A glutamine on a helix of YtxJ, a bacillithiol system protein from Chitinophagaceae, lay at the centre of the site addressed by an antibody Fv, with residues from the first two heavy-chain CDR loops gathered around it. Every structure and every change in binding described here came from computation, not from measurement.

The target sequence: MQLTPLESLDQLKELSQSESKQVILKHNTTCPISKGVLQRLESTDAVIPGIATIHVLDLHAHRDVSDAIATQFGVEHQSPQLLVLQKGSCVYTEWGYDISAEATAEALEDVGN

The starting Fv: VH: QVQLVQSGAEVKKPGSSVKVSCKASGGSLLSLVLSWVRQAPGQGLEWMGWISALLGKTNYAQKFQGRVIITADESSNTAYMELNSLKSEDTAVYYCAKIGLYYIGGEIYPGASSNNIWGQGTMVTVSS VL: DIVLTQTPLSLPVSLGDQASISCRSSQSLLDSDGNSYRHWYLQKPGQSPKLLIYKLSKRASGVPDRFSGSGSGTDFTLKISRVEAEDLGVYFCSQAYEYASITFGAGTKLELK

Co-folded model of the target and the binder:
Amino acid sequence: MQLTPLESLDQLKELSQSESKQVILKHNTTCPISKGVLQRLESTDAVIPGIATIHVLDLHAHRDVSDAIATQFGVEHQSPQLLVLQKGSCVYTEWGYDISAEATAEALEDVGN
Amino acid sequence: QVQLVQSGAEVKKPGSSVKVSCKASGGSLLSLVLSWVRQAPGQGLEWMGWISALLGKTNYAQKFQGRVIITADESSNTAYMELNSLKSEDTAVYYCAKIGLYYIGGEIYPGASSNNIWGQGTMVTVSS
Amino acid sequence: DIVLTQTPLSLPVSLGDQASISCRSSQSLLDSDGNSYRHWYLQKPGQSPKLLIYKLSKRASGVPDRFSGSGSGTDFTLKISRVEAEDLGVYFCSQAYEYASITFGAGTKLELK
Repeated sequence: MQLTPLESLDQLKELSQSESKQVILKHNTTCPISKGVLQRLESTDAVIPGIATIHVLDLHAHRDVSDAIATQFGVEHQSPQLLVLQKGSCVYTEWGYDISAEATAEALEDVGN
Repeated sequence: QVQLVQSGAEVKKPGSSVKVSCKASGGSLLSLVLSWVRQAPGQGLEWMGWISALLGKTNYAQKFQGRVIITADESSNTAYMELNSLKSEDTAVYYCAKIGLYYIGGEIYPGASSNNIWGQGTMVTVSS
Repeated sequence: DIVLTQTPLSLPVSLGDQASISCRSSQSLLDSDGNSYRHWYLQKPGQSPKLLIYKLSKRASGVPDRFSGSGSGTDFTLKISRVEAEDLGVYFCSQAYEYASITFGAGTKLELK
């Protein structure tokens, strides 16, 4: 999957309110677990149906965006952390070693459109 | 630090409407879940509703459902509360406040950080 | 609807006194929402309310340690170990619960004898 930076509250608003599912990865650039998760998600073998892009939030650079995710979606902050947003809600989240494209794809089958 | 500055006092007739503004400065409105709370003279506080411009969501107290409209304008960094069909009992000071309510997995998480922020209040007088 | 009953409604004190204010909820919350969503506010004359205690017992920023909150079941209490002049005003309890709703108590006026 392609990686695109998430760097502002305006970008987060656009992703949050999207009619389609939007995938965010909270990434800690100094954490080996987070680096490994990012590498696996960037792989050409990593597929989440209907998702072409993962929006990567650098936790060291954009604390305002990270704080807004935790407080306004009501999701306890984790590092690394994957979130799927749709229509103003967080419809899936996972953290740590358990983050994978396969797990995300399976979870999204149960959420619907 | 974020500050909330409200519009000035208003005098209204029964049956009319009022629209109070709340401008955020020192930070983005998108970083806030913003509540509206009123206080009649000599009375307690009454929560009216909240807005998240980030989520595109509002929630209204049952008492005000159908009479209150809470909106946000991101370009001016300003939220608004409109109260329709005014009555004399709507005479109150109206506050916007970062009380920080948010929703996690079926649970309420009030904005329980130390940076709870209130606007200065707007007196609305409804005279018959 | 949840009703919060504050007692007393008026509390005359001398400076240096201990003070105790009680709040009772008309209903038990669901187990997930327990005592942690109960708050205290202080409103001084001519000012907006300010958060004093949140999540039952946590002090907001800049709040002195002479303020403490506690509670169990449907009851929660604010205590001031030594009242100072700056503590005079009206205290409101509040309870947040499901669906992001907030209820306030009627207030307790802390005033000099």

Numbering runs sequentially along each chain and follows no antibody scheme. The glutamine was target Q72. In the starting model, heavy-chain V33, L54 and L55 rested against it, heavy-chain S52 formed a hydrogen bond with it, and heavy-chain L30 added a backbone hydrogen bond. Nearby, heavy-chain K57 bonded to target S89 and the backbone of target G88, while heavy-chain framework residue E74 formed a salt bridge with target K13.

The first design combined heavy-chain L54D and L55I in CDR-H2. L54 had lain against target L12, K13 and Q72, with a backbone hydrogen bond to Q17, and L55 had covered target Q72 and F73. With these edits present, the binder's predicted hold loosened greatly. The Fv could no longer be placed with confidence. Burying a carboxylate where a leucine had been is costly, which made L54D the likelier culprit, although the two edits were not separated.

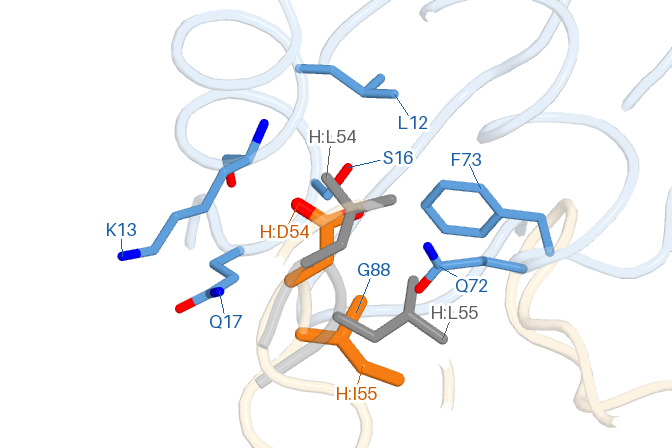
Heavy-chain L54D and L55I are shown near target L12, K13, Q72 and F73, with old side chains gray, new ones orange and target residues blue. Throughout, dashed lines are the polar contacts of just the one model drawn; the text goes by what most predictions agree on, which may be fewer bonds.

The next design, again made from the starting Fv, carried heavy-chain L30F in CDR-H1. Besides its bond to target Q72, the leucine had nestled against target L9, D10 and K13. What the edit produced was much weaker predicted binding. No reliable arrangement of the complex emerged. Phenylalanine is also hydrophobic, so the trouble probably lay in fitting its larger, rigid ring against the helix.

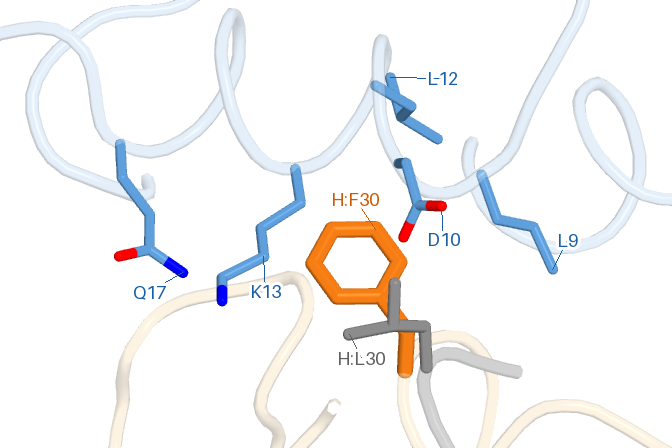
Heavy-chain L30F is shown beside target L9, D10 and K13.

Heavy-chain L54W was then paired with heavy-chain Y103L. The leucine had sat among target L12, K13 and Q72, whereas the CDR-H3 tyrosine had only grazed target F73 and G74. This design was computed to bind far more loosely than the starting Fv. Its contacts could not be established. An indole may have been too large for the space that leucine filled, but a contribution from Y103L could not be excluded.

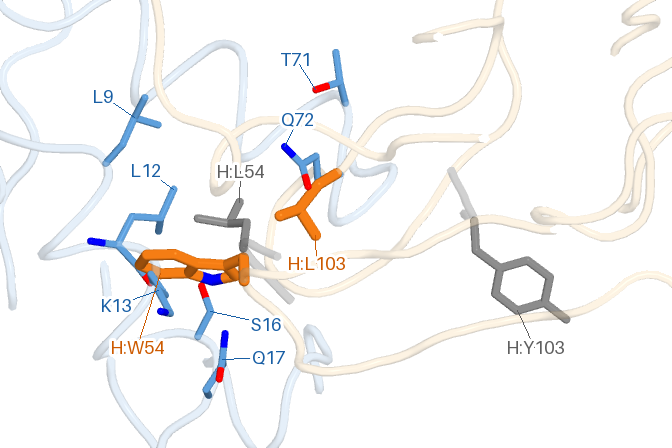
Heavy-chain L54W and Y103L are shown with target L12, K13, T71 and Q72.

Heavy-chain L30P put a proline in place of the leucine that met target L9, D10 and K13. It left the Fv a much weaker binder in the prediction. The model settled on no dependable pose. Proline has a shorter reach and constrains the backbone, so it may have sacrificed both the packing and the loop geometry behind the hydrogen bond to target Q72.

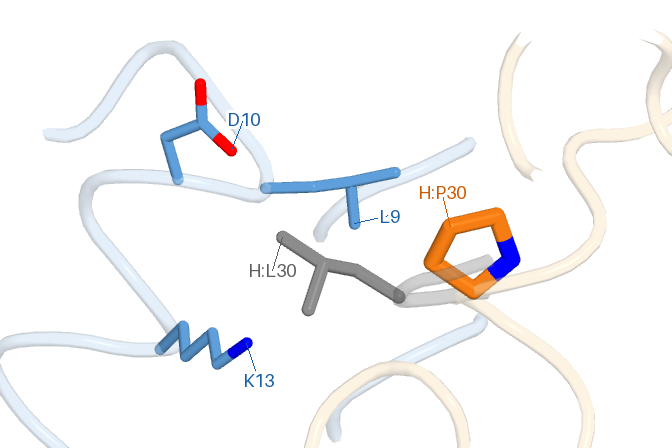
Heavy-chain L30P is shown next to target L9, D10 and K13.

One position along, heavy-chain S31Y replaced a serine that had just brushed target L9 and Q72. The edit appeared to hurt modelled binding badly. The Fv's placement became uncertain. A residue that makes little contact need not have free space around it, and this serine may have occupied a gap too narrow for an aromatic ring.

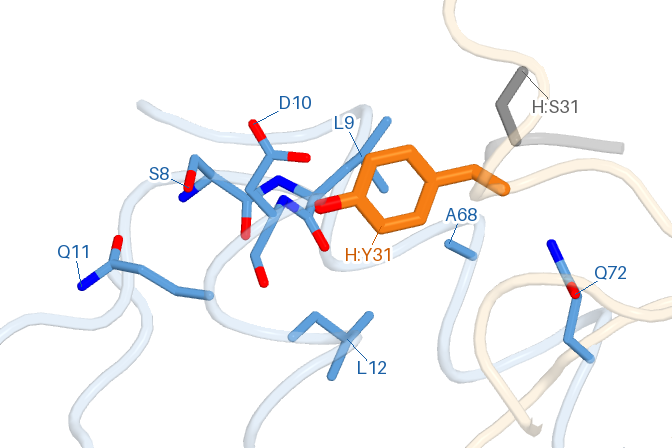
Heavy-chain S31Y is shown among target L9, D10, A68 and Q72.

Still working from the starting Fv, the following design joined heavy-chain A53S and Y103R. The CDR-H2 alanine had made a backbone hydrogen bond to target Q17, and the tyrosine had skimmed target F73 and G74. With both edits present, the predicted hold tightened, and this became the best design so far.

Heavy-chain S53 kept the bond to target Q17, while heavy-chain R103 settled against target G74 and hydrogen-bonded to the backbone of target C90. Heavy-chain L101 gained packing against target Q72 and a backbone-to-backbone bond with target T71, although heavy-chain L30 lost its contact with target K13. Arginine's long, flexible side chain is well suited to reaching a backbone carbonyl, and the new contacts suggested a closer seating of CDR-H3. Neither edit was tested alone, however, so the gain belonged to the pair.

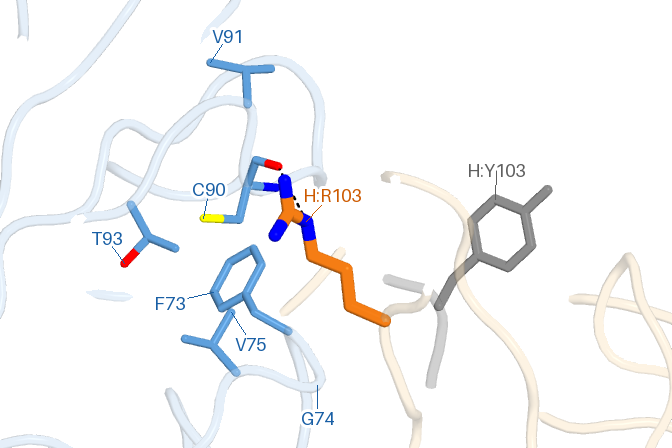
Heavy-chain Y103R is shown with target F73, G74, V75 and C90.

To that design was added light-chain Y37L, at a CDR-L1 tyrosine that had no lasting contact with the target. What it produced was tighter predicted binding, and it was carried forward with the two heavy-chain edits. The leucine made no lasting contact either, so the interface offered no explanation. An indirect effect on neighbouring loops was possible but remained conjecture.

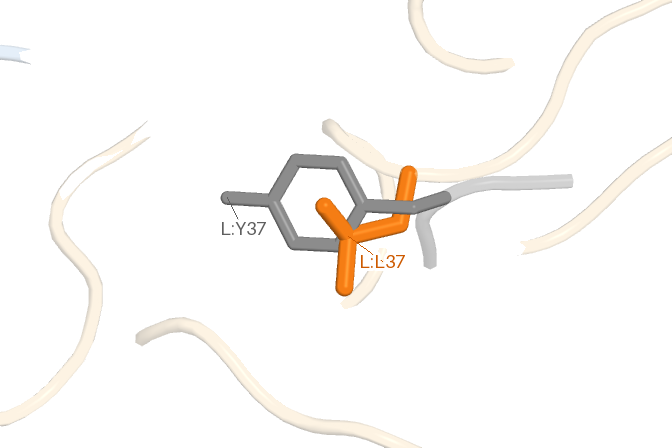
Light-chain Y37L is shown with no target residue close enough to be drawn.

Heavy-chain L30F was then tried in this new background, where the leucine touched target L9 and D10 and retained its backbone bond to target Q72. The design was predicted to bind far more loosely than the best design so far. Once more, no trustworthy pose was found. Together with the proline result, this suggested that the position depended on leucine's particular size and shape.

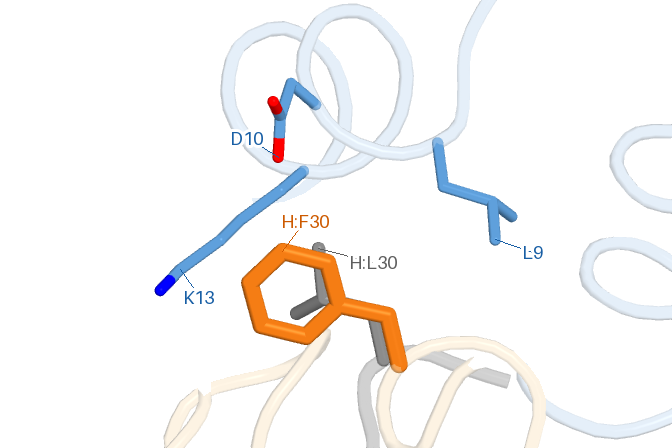
Heavy-chain L30F is shown facing target L9, D10 and K13.

Heavy-chain Y102R altered a CDR-H3 tyrosine that had made only glancing contact with target G74. It left the Fv a far weaker predicted binder. The arginine found no stable partner on the target, and the flanking backbone hydrogen bonds disappeared: that of heavy-chain L101 with target T71, and one that heavy-chain R103 had by then formed with target G74. The tyrosine had probably helped hold the loop in a shape that let its neighbours pair with the target's backbone.

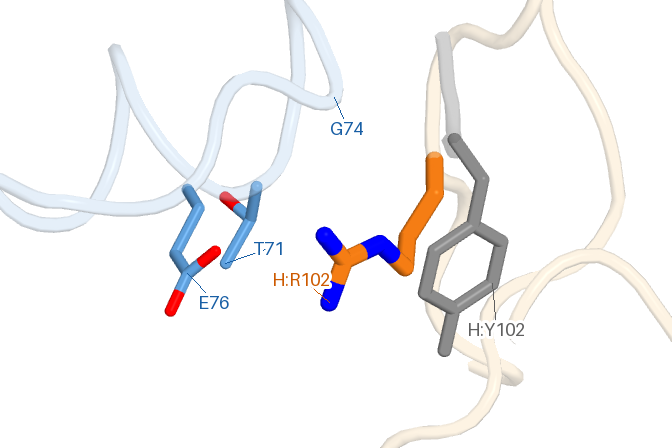
Heavy-chain Y102R is shown near target T71, G74 and E76.

Heavy-chain S31L and L101I came together in the next design. The serine had lightly touched target L9 and Q72, and the leucine had leaned on target Q72 while bonding through its backbone to target T71. The pair seemed to damage predicted binding severely. No pose was firm enough for contacts to be read. Crowding at heavy-chain position 31 would agree with the earlier tyrosine result, but the β-branched isoleucine could also have disturbed the backbone pairing.

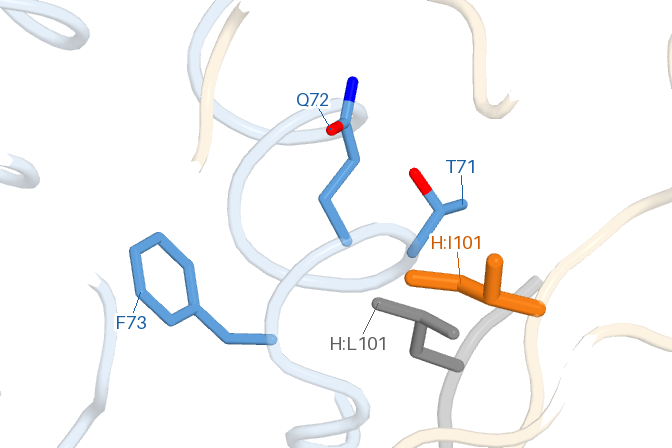
Heavy-chain L101I is shown beside target T71, Q72 and F73.

Heavy-chain G100D gave a side chain to a CDR-H3 glycine that had scarcely reached target T71. With the aspartate present, the modelled hold tightened, and the edit joined the best design so far. D100 now packed against target T71. It showed no salt bridge or hydrogen bond to the target, so the benefit more plausibly came from added contact, or from a less flexible loop, than from charge pairing.

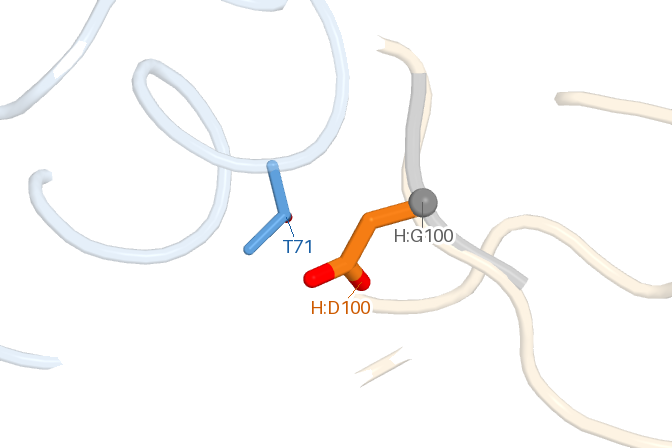
Heavy-chain G100D is shown next to target T71.

That design then received heavy-chain L54I and R103L. The leucine had contacted target L12, K13 and Q72 and bonded to target Q17, while the arginine had lain against target G74 and shared a backbone hydrogen bond with it. What the pair produced was essentially unaltered predicted binding, and it was not kept.

Heavy-chain I54 preserved the leucine's contacts and also reached target L9, and heavy-chain L103 preserved both interactions with target G74. Unless the two edits offset each other, position 54 accepted another aliphatic residue of the same size, and position 103 did not need a positive charge in this background.

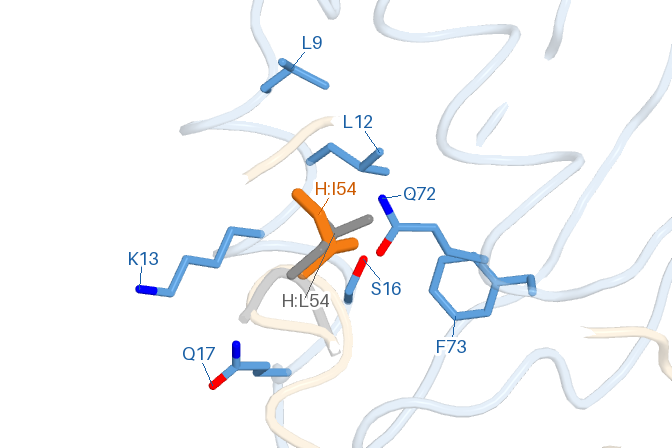
Heavy-chain L54I is shown among target L9, L12, K13, Q17 and Q72.

Heavy-chain S52H and L54S changed CDR-H2 at the serine that hydrogen-bonded to target Q72 and at the leucine lodged among target L12, K13 and Q72. The computed verdict was far looser binding than in the best design so far. The complex had no well-defined pose. Histidine may have crowded the glutamine, and serine was probably too small and polar to replace leucine, but their shares in the loss could not be told apart.

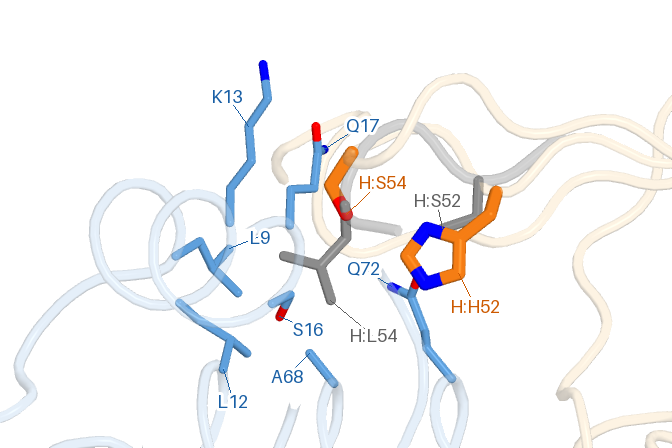
Heavy-chain S52H and L54S are shown with target L12, K13, Q17 and Q72.

Heavy-chain S28Q lengthened a CDR-H1 residue that had been in faint contact with target L9. It left the Fv about as good a binder in the prediction, and it was not carried forward. The glutamine did rest against target L9. Perhaps that peripheral contact was worth no more than the cost of ordering a flexible side chain.

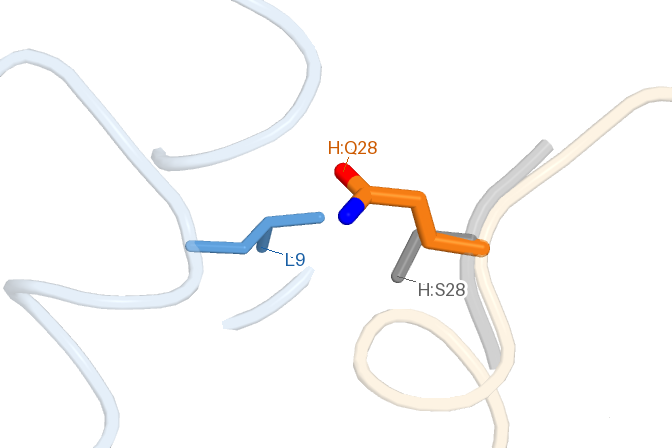
Heavy-chain S28Q is shown beside target L9.

The best design overall therefore carried heavy-chain A53S, G100D and Y103R with light-chain Y37L. Its interface was modelled with confidence, and it was predicted to bind far better than the starting Fv.

Its sequence: VH: QVQLVQSGAEVKKPGSSVKVSCKASGGSLLSLVLSWVRQAPGQGLEWMGWISSLLGKTNYAQKFQGRVIITADESSNTAYMELNSLKSEDTAVYYCAKIDLYRIGGEIYPGASSNNIWGQGTMVTVSS VL: DIVLTQTPLSLPVSLGDQASISCRSSQSLLDSDGNSLRHWYLQKPGQSPKLLIYKLSKRASGVPDRFSGSGSGTDFTLKISRVEAEDLGVYFCSQAYEYASITFGAGTKLELK

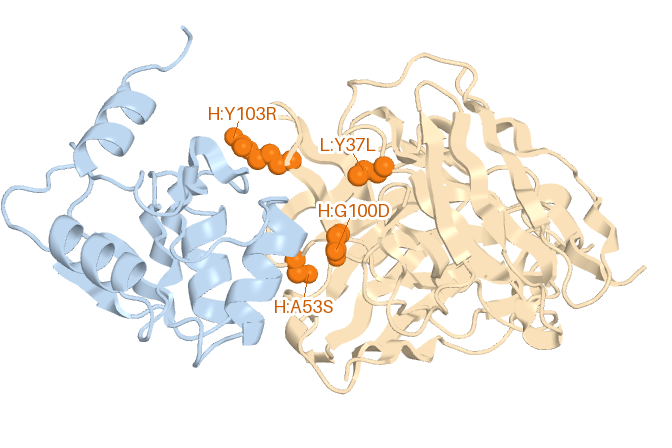
The whole final complex is shown with the target pale blue, the binder pale orange and the side chains that differ from the start as orange spheres.

For this target, the predictions favored a binder that surrounded Q72 and covered the helical face bearing L9, L12 and K13 with medium-sized aliphatic side chains. That meant leucine at heavy-chain position 30 and leucine, or apparently isoleucine, at position 54, supported by heavy-chain V33, L55 and L101. Small residues suited heavy-chain positions 31 and 52, the latter hydrogen-bonding to target Q72. The polar links from heavy-chain K57 to target G88 and S89, and from heavy-chain E74 to target K13, persisted but were never tested, and E74 also lay near the like charge of target D10.

The predictions also favored a CDR-H3 whose backbone paired with target T71 and G74, with aspartate at heavy-chain position 100, tyrosine at 102 and arginine or possibly leucine at 103. Heavy-chain S53 accompanied that arrangement, and light-chain L37 helped for reasons the contacts did not reveal. They disfavored phenylalanine or proline at heavy-chain position 30, bulk at 31 and arginine at 102. On the less certain evidence of paired edits, they also disfavored an acidic, small polar or very large side chain at heavy-chain position 54.